# Design review: a minibinder for a Hymenobacter DUF4240 protein

## The starting interface

The starting design was a helical minibinder of 83 residues that laid three helices against a DUF4240 domain-containing protein from Hymenobacter. Structures and outcomes alike were computed rather than measured, with each effect read from a comparison of predicted complexes.

Target sequence: MTDFSDPSFDLEAYMAPFAARLAEDFVKAELDSKKFLAHYGDFADFLYRPEFDHFLRKEVLFFWDPSGEYLAFLDNDHWPEKHSFNFPGPFYSGESDTCGTGVCQAPSNVMNDEHCCEYVFKQPTTYYEFLCVVNAAAVEVFDSFSSNGNDHWTVQECRTWWRNREHLLSSLANEELVKMNDGQAQLYIDYLNGEAEMDLRRYCYFLENGVYPTSPSLILPEL

Starting design: RRERPRELLDELRDPLLRFFSSYGQADAFEAFERAIRDDRPSPELQARLKRASKDILVRSPRDRAAQPAANAILSIYLAAMRA

Predicted structure:
């Protein structure tokens, strides 16, 4: 029997095994991927469709708060103070004081730097990942996430970001950060050395053409 | 589902109530508990819980339990609101 009044009781350690369960349990309870597929089709390019902002605002956030008065956690424009580690795309975080709760909610898409500031290391590609990222934004007490990256990024900014990726890779290999994130920084390193270049080239195609490339025969912008 | 927020609340209630009480936020926690038990969550109360969690985090940046406690209460409540 755990004695919660014991001076040696460690709430952080007690809570650790619940983190994944907290995220999984409530996203799975609300996941309606059949309804999404029937209306919108495959999610993979949904973030880049004209329906994205309306869906997020009117079919996800509005359902939670129809008044728009209390749950405005994605209404902030954090572009001037965006975290430099954010992978280019619609979702990103500011450089403000974050509490690190997003990693618990969206471990496939969000992680912390060595100062516990959160950032989006990979844009969601499934409906499940999308809901997790929205949940990460919802529980982040400083409202540090934004969803308007598509209105801000340019091809030139994406190229500059990509050319400077060696600095990011060096920071991700930092021994203290690796220990703090329990090795999760390796996920971003692997992405940057693997699929990230093609994802960024697809994003640049979208920024130039207003549509996300779905055909493998399309010639994508060089970074 | 309504069952999962109640199950998580049942497992975490006592340590979380003690934690929030130690920072003068027992009233916010008790409102959270009533909303889950009565199946009457509201976006107004979620905003209140976020403010209470923010207050604790700002005042006690070195308390390693503050972030997990905030995550738990806000995650459980958001799940109840979406159910």
């Amino acid at each position: 029997m755990t004695d919660f009044s014991d001076p040696s009781f460690d709430l952080e350690a007690y809570m650790a095994p619940f983190a994944a369960r907290l995220a999984e349990d409530f996203v799975k309870a609300e996941l309606d991927s059949k309804k999404f597929l029937a209306h919108y089709g495959d999610f993979a390019d949904f973030l880049y469709r004209p329906e994205f902002d309306h869906f997020l605002r009117k079919e996800v956030l509005f359902f939670w708060d129809p008044s728009g008065e209390y749950l405005a956690f994605l209404d902030n424009d954090h572009w001037p103070e965006k975290h430099s580690f954010n992978f280019p795309g619609p979702f990103y975080s500011g450089e403000s004081d974050t509490c690190g709760t997003g990693v618990c909610q969206a471990p496939s898409n969000v992680m912390n730097d060595e100062h516990c500031c959160e950032y989006v290391f990979k844009q969601p590609t499934t409906y499940y990942e999308f809901l997790c990222v929205v949940n990460a934004a919802a529980v982040e007490v400083f409202d540090s996430f934004s969803s308007n990256g598509n209105d801000h990024w340019t091809v030139q900014e994406c190229r500059t970001w990509w050319r400077n990726r060696e600095h990011l890779l060096s920071s991700l290999a930092n021994e203290e950060l690796v220990k703090m994130n329990d090795g999760q920084a390796q996920l971003y390193i692997d992405y940057l050395n693997g699929e990230a270049e093609m994802d960024l080239r697809r994003y640049c195609y979208f920024l130039e053409n207003g549509v996300y490339p779905t055909s493998p025969s399309l010639i994508l912008p060089e970074l | 589902r309504r069952e999962r927020p109640r199950e998580l609340l049942d497992e975490l209630r006592d340590p979380l109530l003690r934690f929030f009480s130690s920072y003068g936020q027992a009233d916010a926690f008790e409102a959270f508990e009533r909303a889950i038990r009565d199946d009457r969550p509201s976006p107004e109360l979620q905003a209140r819980l976020k403010r209470a969690s923010k207050d604790i985090l700002v005042r006690s940046p070195r308390d390693r339990a503050a972030q997990p406690a905030a995550n738990a209460i806000l995650s459980i409540y958001l799940a109840a609101m979406r159910a």

Binder helix 1 ran along the target's N-terminal region, from Phe4 to Asp25. Helix 3 covered the target loops bearing Tyr70, Leu71 and Val141 to Asp143. Helix 4 stretched from target Leu11, past the Cys99 loop, to Phe26 and Trp64.

## Contacts along helices 1, 3 and 4

The first variant changed Pro15 to Leu in binder helix 1, where the proline rested against target Phe4, Phe9 and Tyr14. The edit was expected to lower affinity sharply. No reliable pose emerged, so contacts could not explain the loss.

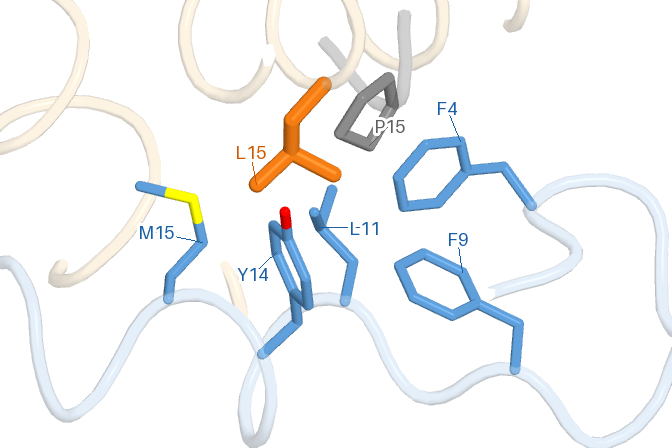
Pro15 to Leu, overlaid on the earlier pose, with the old side chain in gray, the new one in orange and target Phe4, Phe9 and Tyr14 in blue. Throughout, dashed lines are the polar contacts of just the one model drawn; only those that persist from model to model count as bonds in the text.

Pro43 to Tyr, in binder helix 3, replaced a residue touching target Asp65, Tyr70 and Leu71. It greatly destabilized the modelled complex. The tyrosine kept Asp65 and Tyr70 and reached target Trp64 and Pro66, but both it and binder Gln46 lost Leu71. The larger ring may have kept the helix from seating on this loop.

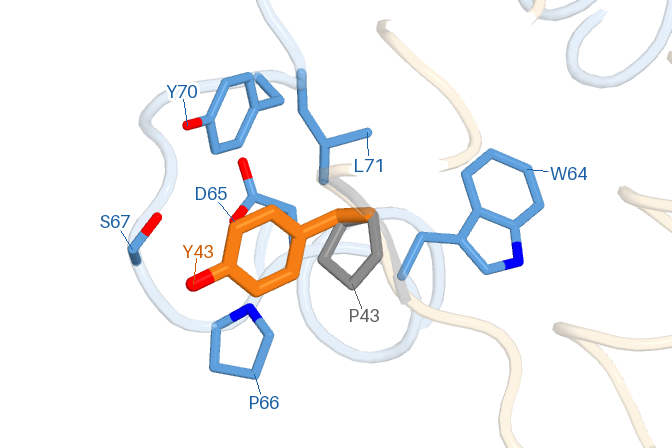
Pro43 to Tyr, with target Trp64, Asp65, Pro66, Tyr70 and Leu71.

In helix 4, Asn71 to Val altered a side chain that touched target Thr101 and Cys104 and hydrogen-bonded to Gln105. Predicted binding was about level with the working design, and the edit was not kept. Valine met target Ala19 and Thr101, suggesting that the hydrogen bond was dispensable or that nonpolar contact made up for it.

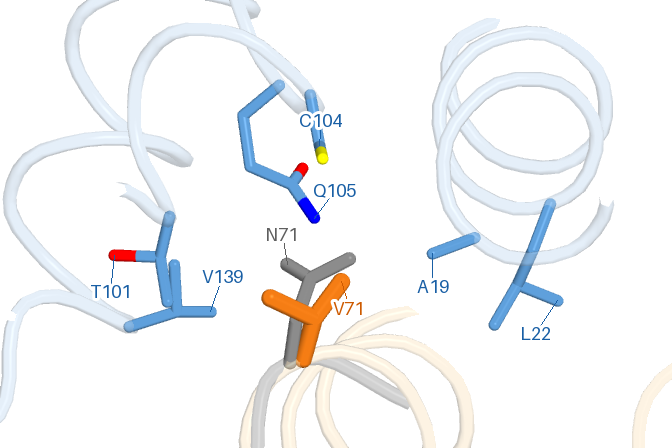
Asn71 to Val, with target Ala19, Thr101, Cys104 and Gln105.

Pro15 to Ile returned to the binder site beside target Phe4, Phe9 and Tyr14. It left a much weaker predicted binder, again without a dependable pose. Since leucine fared similarly, proline's compact ring or backbone constraint probably mattered more than hydrophobicity.

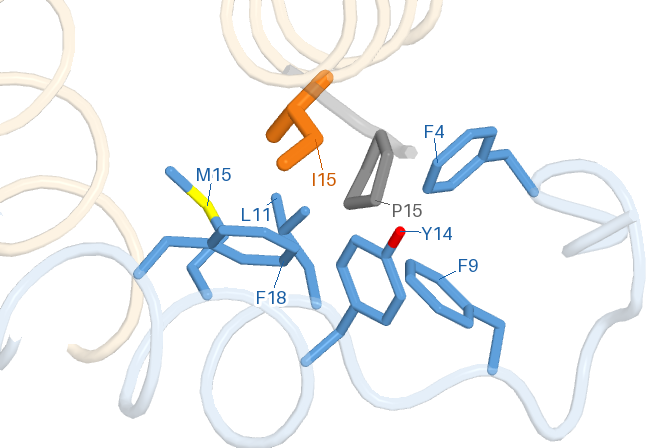
Pro15 to Ile, with target Phe4, Phe9, Tyr14 and Phe18.

## Around target Phe26 and Trp64

Ala79 to Gly removed a methyl group in binder helix 4 that lay against target Phe26. This improved predicted binding, and the variant became the working design. Glycine only grazed Phe26. It may have relieved crowding, though the contacts offered no clear explanation.

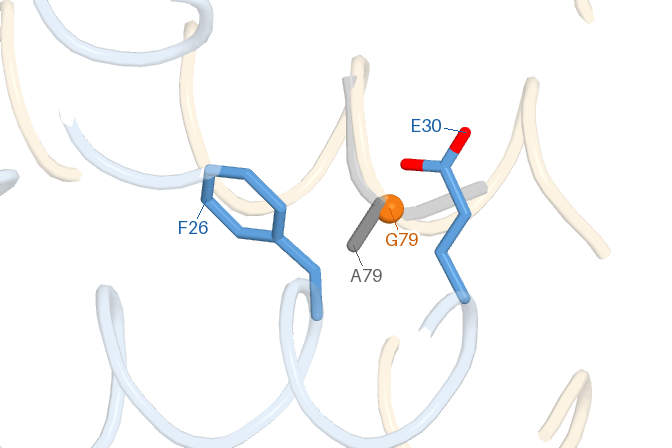
Ala79 to Gly, with target Phe26 and Glu30.

One turn along, Arg82 to Asn shortened a side chain that by then touched target Glu30 and Trp64 and hydrogen-bonded to Asn135. The edit was expected to raise affinity and was carried forward. Asparagine lay against Trp64 and hydrogen-bonded to it, while binder Leu57 gained target Phe142 and binder Asn71 lost Cys104 and Gln105. A compact polar group may have fitted better here, although its hydrogen bond did not appear consistently in later models.

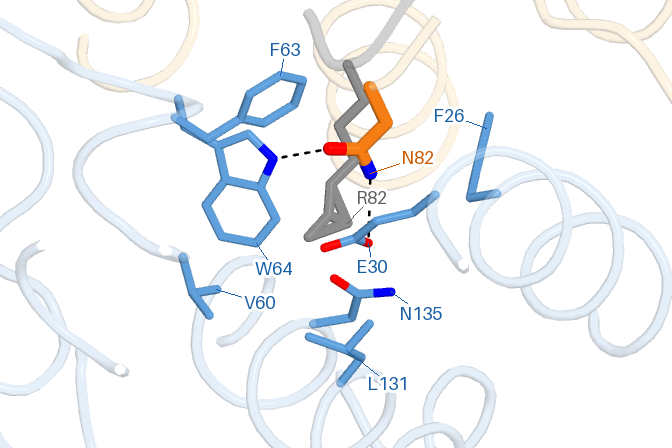
Arg82 to Asn, with target Phe26, Glu30, Trp64 and Asn135.

The next variant paired Gln46 to Leu in helix 3 with Ala70 to Val in helix 4. The glutamine had contacted target Leu71, and the alanine had only brushed Val141. Together the edits stabilized the predicted complex, and both entered the working design.

Leu46 spanned target Trp64 and Leu71, and Val70 met target Cys99. Binder Asn71 gained a hydrogen bond to the Cys99 backbone and binder Leu78 reached Gln105 and Val139, though some contacts elsewhere lapsed. Better nonpolar packing was a plausible cause, but neither edit was tested alone.

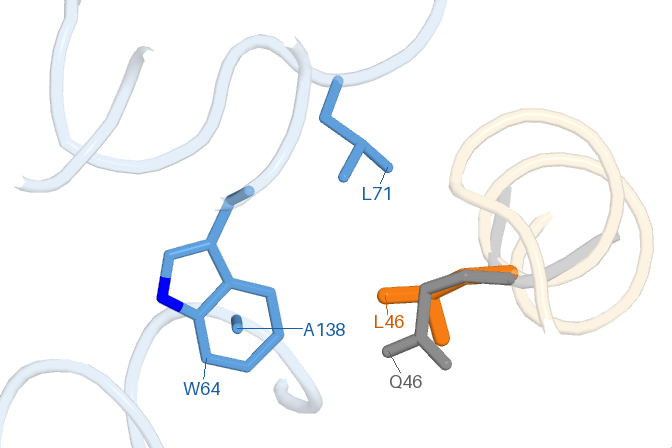
Gln46 to Leu, with target Trp64, Leu71 and Ala138.

## Helices 1 and 4 and the surfaces facing them

Pro15 to Met and Leu16 to Ile changed two binder neighbours that both touched target Phe4. Computed binding fell far below that of the working design. Methionine lay against target Leu11 and Met15 instead, and isoleucine found no lasting contact. Losing the proline was a likely cause, given the earlier variants, but Ile16 could have contributed.

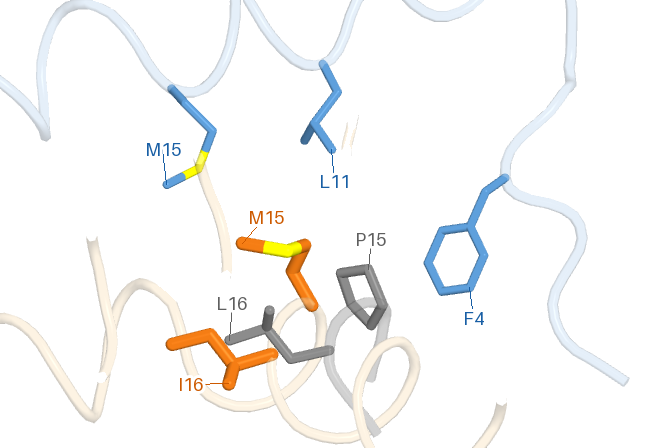
Pro15 to Met and Leu16 to Ile, with target Phe4, Leu11 and Met15.

Glu11 to Tyr in helix 1 came with Leu74 to Lys in helix 4, replacing residues that rested on target Phe18 and Val139, respectively. The pair made for a weaker predicted binder. Tyrosine scarcely reached target Tyr14, while lysine formed a salt bridge with Asp97 and hydrogen bonds to Thr101 and the Val139 backbone.

The pose shifted, costing binder Arg4 its salt bridge to Asp25 and binder Lys50 its bond to the Glu140 backbone. The new polar contacts may not have repaid these losses or the cost of stripping water from a charge. The two edits' effects could not be separated.

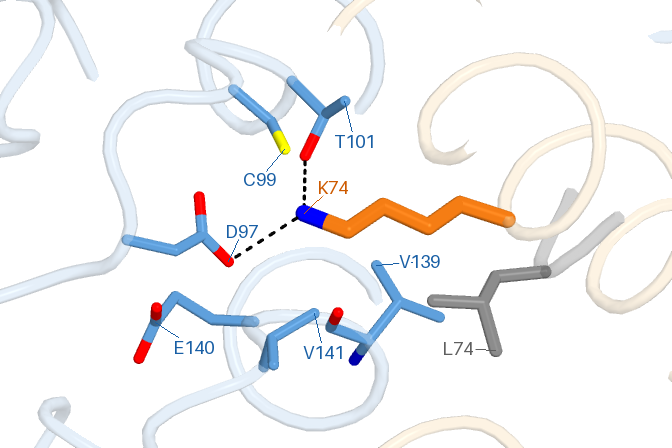
Leu74 to Lys, with target Asp97, Thr101 and Val139.

Ala80 to Trp enlarged a helix 4 residue with no persistent target contact. It did essentially nothing to predicted binding and was not adopted. Tryptophan found no steady partner either, probably because the position faced away from the interface.

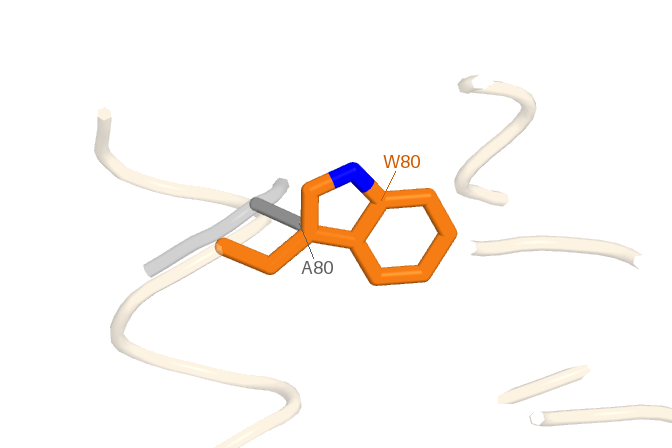
Ala80 to Trp, with no target residue near enough to be drawn.

Phe19 to Tyr added a hydroxyl to a helix 1 residue that no longer touched the target consistently. The edit was expected to lower affinity. Tyrosine reached target Leu11 and a few contacts formed elsewhere, but binder Leu46 lost Trp64. That distant change may have mattered, though the local contacts did not explain the result.

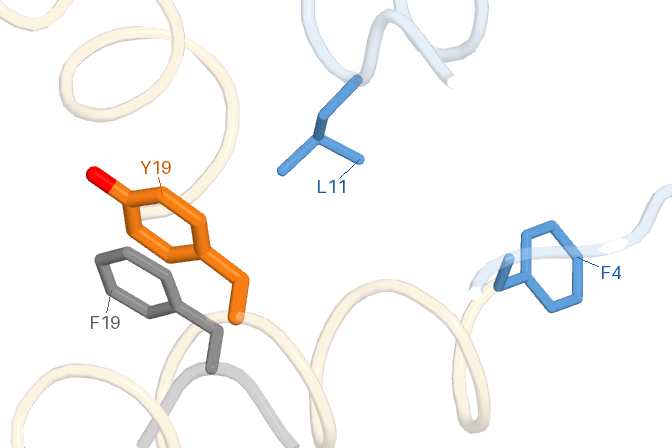
Phe19 to Tyr, with target Phe4 and Leu11.

Ala72 to Tyr placed a ring where binder helix 4 met target Met15. The modelled complex was about as stable as before, so the working design stood. Tyrosine kept Met15 and added Phe18, but the pose moved and binder Arg4 lost its salt bridge to Asp25. Gains and losses may have cancelled.

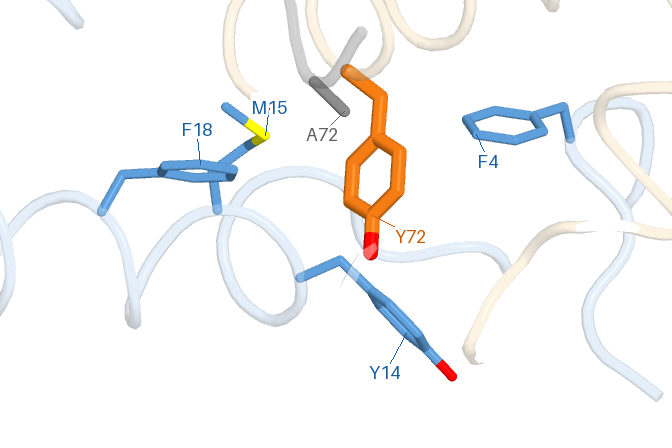
Ala72 to Tyr, with target Met15 and Phe18.

## From target Ala138 and Asp143 across to Trp64

Lys50 to Leu removed an amine on binder helix 3. The lysine had hydrogen-bonded to the backbone of target Ala138 and Glu140, paired with Asp143 and lain along Val141. The result was a large loss in predicted binding. Leucine touched Val139 and Val141 but made none of the polar bonds, suggesting that this site favored a positively charged hydrogen-bond donor.

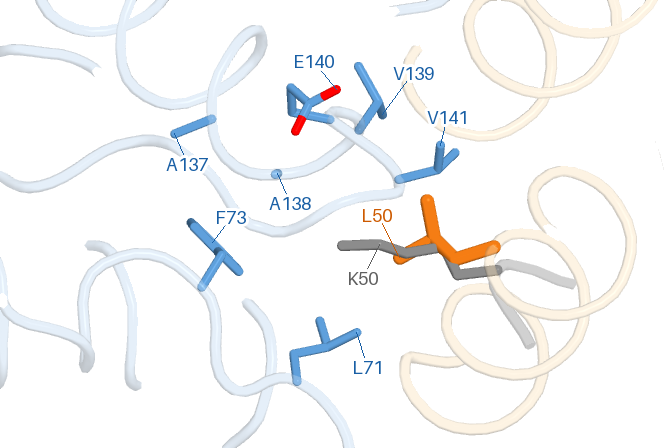
Lys50 to Leu, with target Ala138, Val139, Glu140 and Val141.

Leu46 to Tyr enlarged the binder residue spanning target Trp64 and Leu71. It left the design a weaker binder in the prediction. Tyrosine kept Leu71 and hydrogen-bonded to the Ala138 backbone but lost Trp64. Target Cys99 also lost its contact with binder Val70 and its hydrogen bond with Asn71. The ring probably fitted this space less well than leucine.

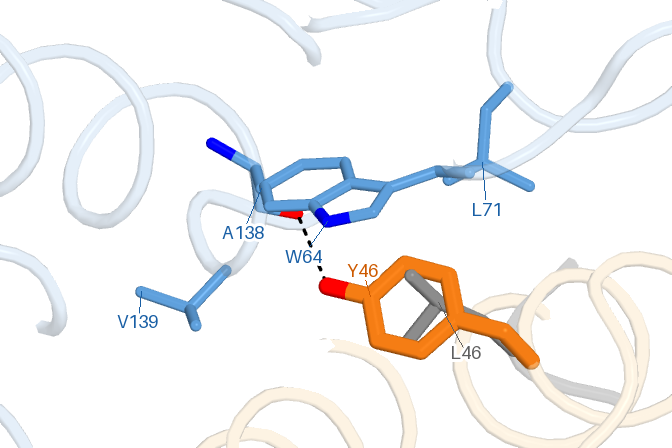
Leu46 to Tyr, with target Trp64, Leu71 and Ala138.

Lys50 to Arg was combined with Asn82 to Leu. The lysine held its network at target Ala138, Glu140, Val141 and Asp143, while the asparagine by then only skimmed Trp64 and Asn135. The pair reduced predicted binding. Arginine reproduced the network and leucine settled against Trp64, but binder Ser53 and Leu57 lost Val141, and Val70 lost Cys99. The bulkier arginine may have disturbed its neighbours, or position 82 may have preferred a polar group; this variant could not distinguish the two.

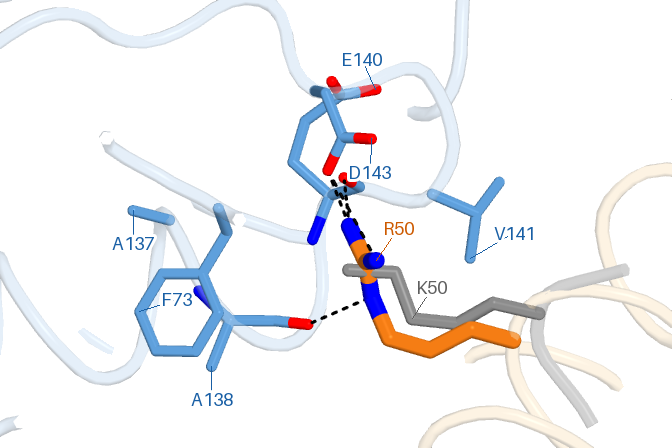
Lys50 to Arg, with target Ala138, Glu140, Val141 and Asp143.

## The interface as a whole

The best design carried Gln46 to Leu, Ala70 to Val, Ala79 to Gly and Arg82 to Asn. It was predicted to bind far better than the start, with a confidently modelled interface.

Final design: RRERPRELLDELRDPLLRFFSSYGQADAFEAFERAIRDDRPSPELLARLKRASKDILVRSPRDRAAQPAVNAILSIYLGAMNA

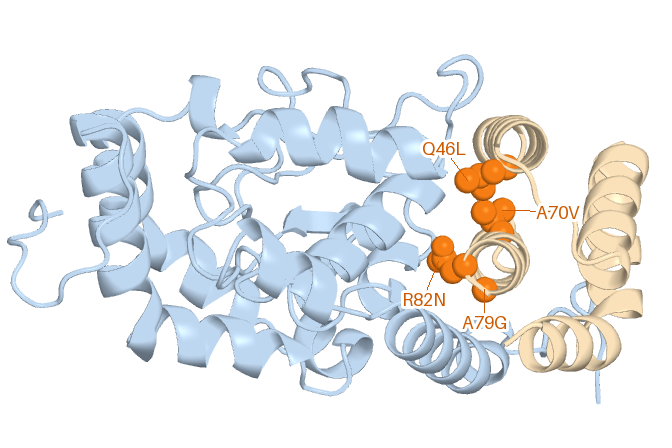
The final complex, with the target in pale blue, the binder in pale orange and the changed side chains as orange spheres.

The predictions favored keeping binder Pro15 against target Phe4, Pro43 against the Asp65 to Leu71 loop, and Lys50 where its amine could reach Asp143 and the nearby backbone. As a pair, they favored moderate aliphatic side chains at binder positions 46 and 70, the first facing target Trp64 and Leu71 and the second Cys99. Near target Phe26 and Trp64, they preferred glycine at binder position 79 and a short amide at 82.

They weighed most heavily against replacing either proline with a larger residue or putting leucine at binder position 50. Tyrosine at 19 or 46 was also disfavored, as were Tyr11 with Lys74 and Arg50 with Leu82. Valine at 71 and large rings at 72 or 80 were tolerated without benefit. Overall, the predictions favored a close fit around the existing anchors over added bulk.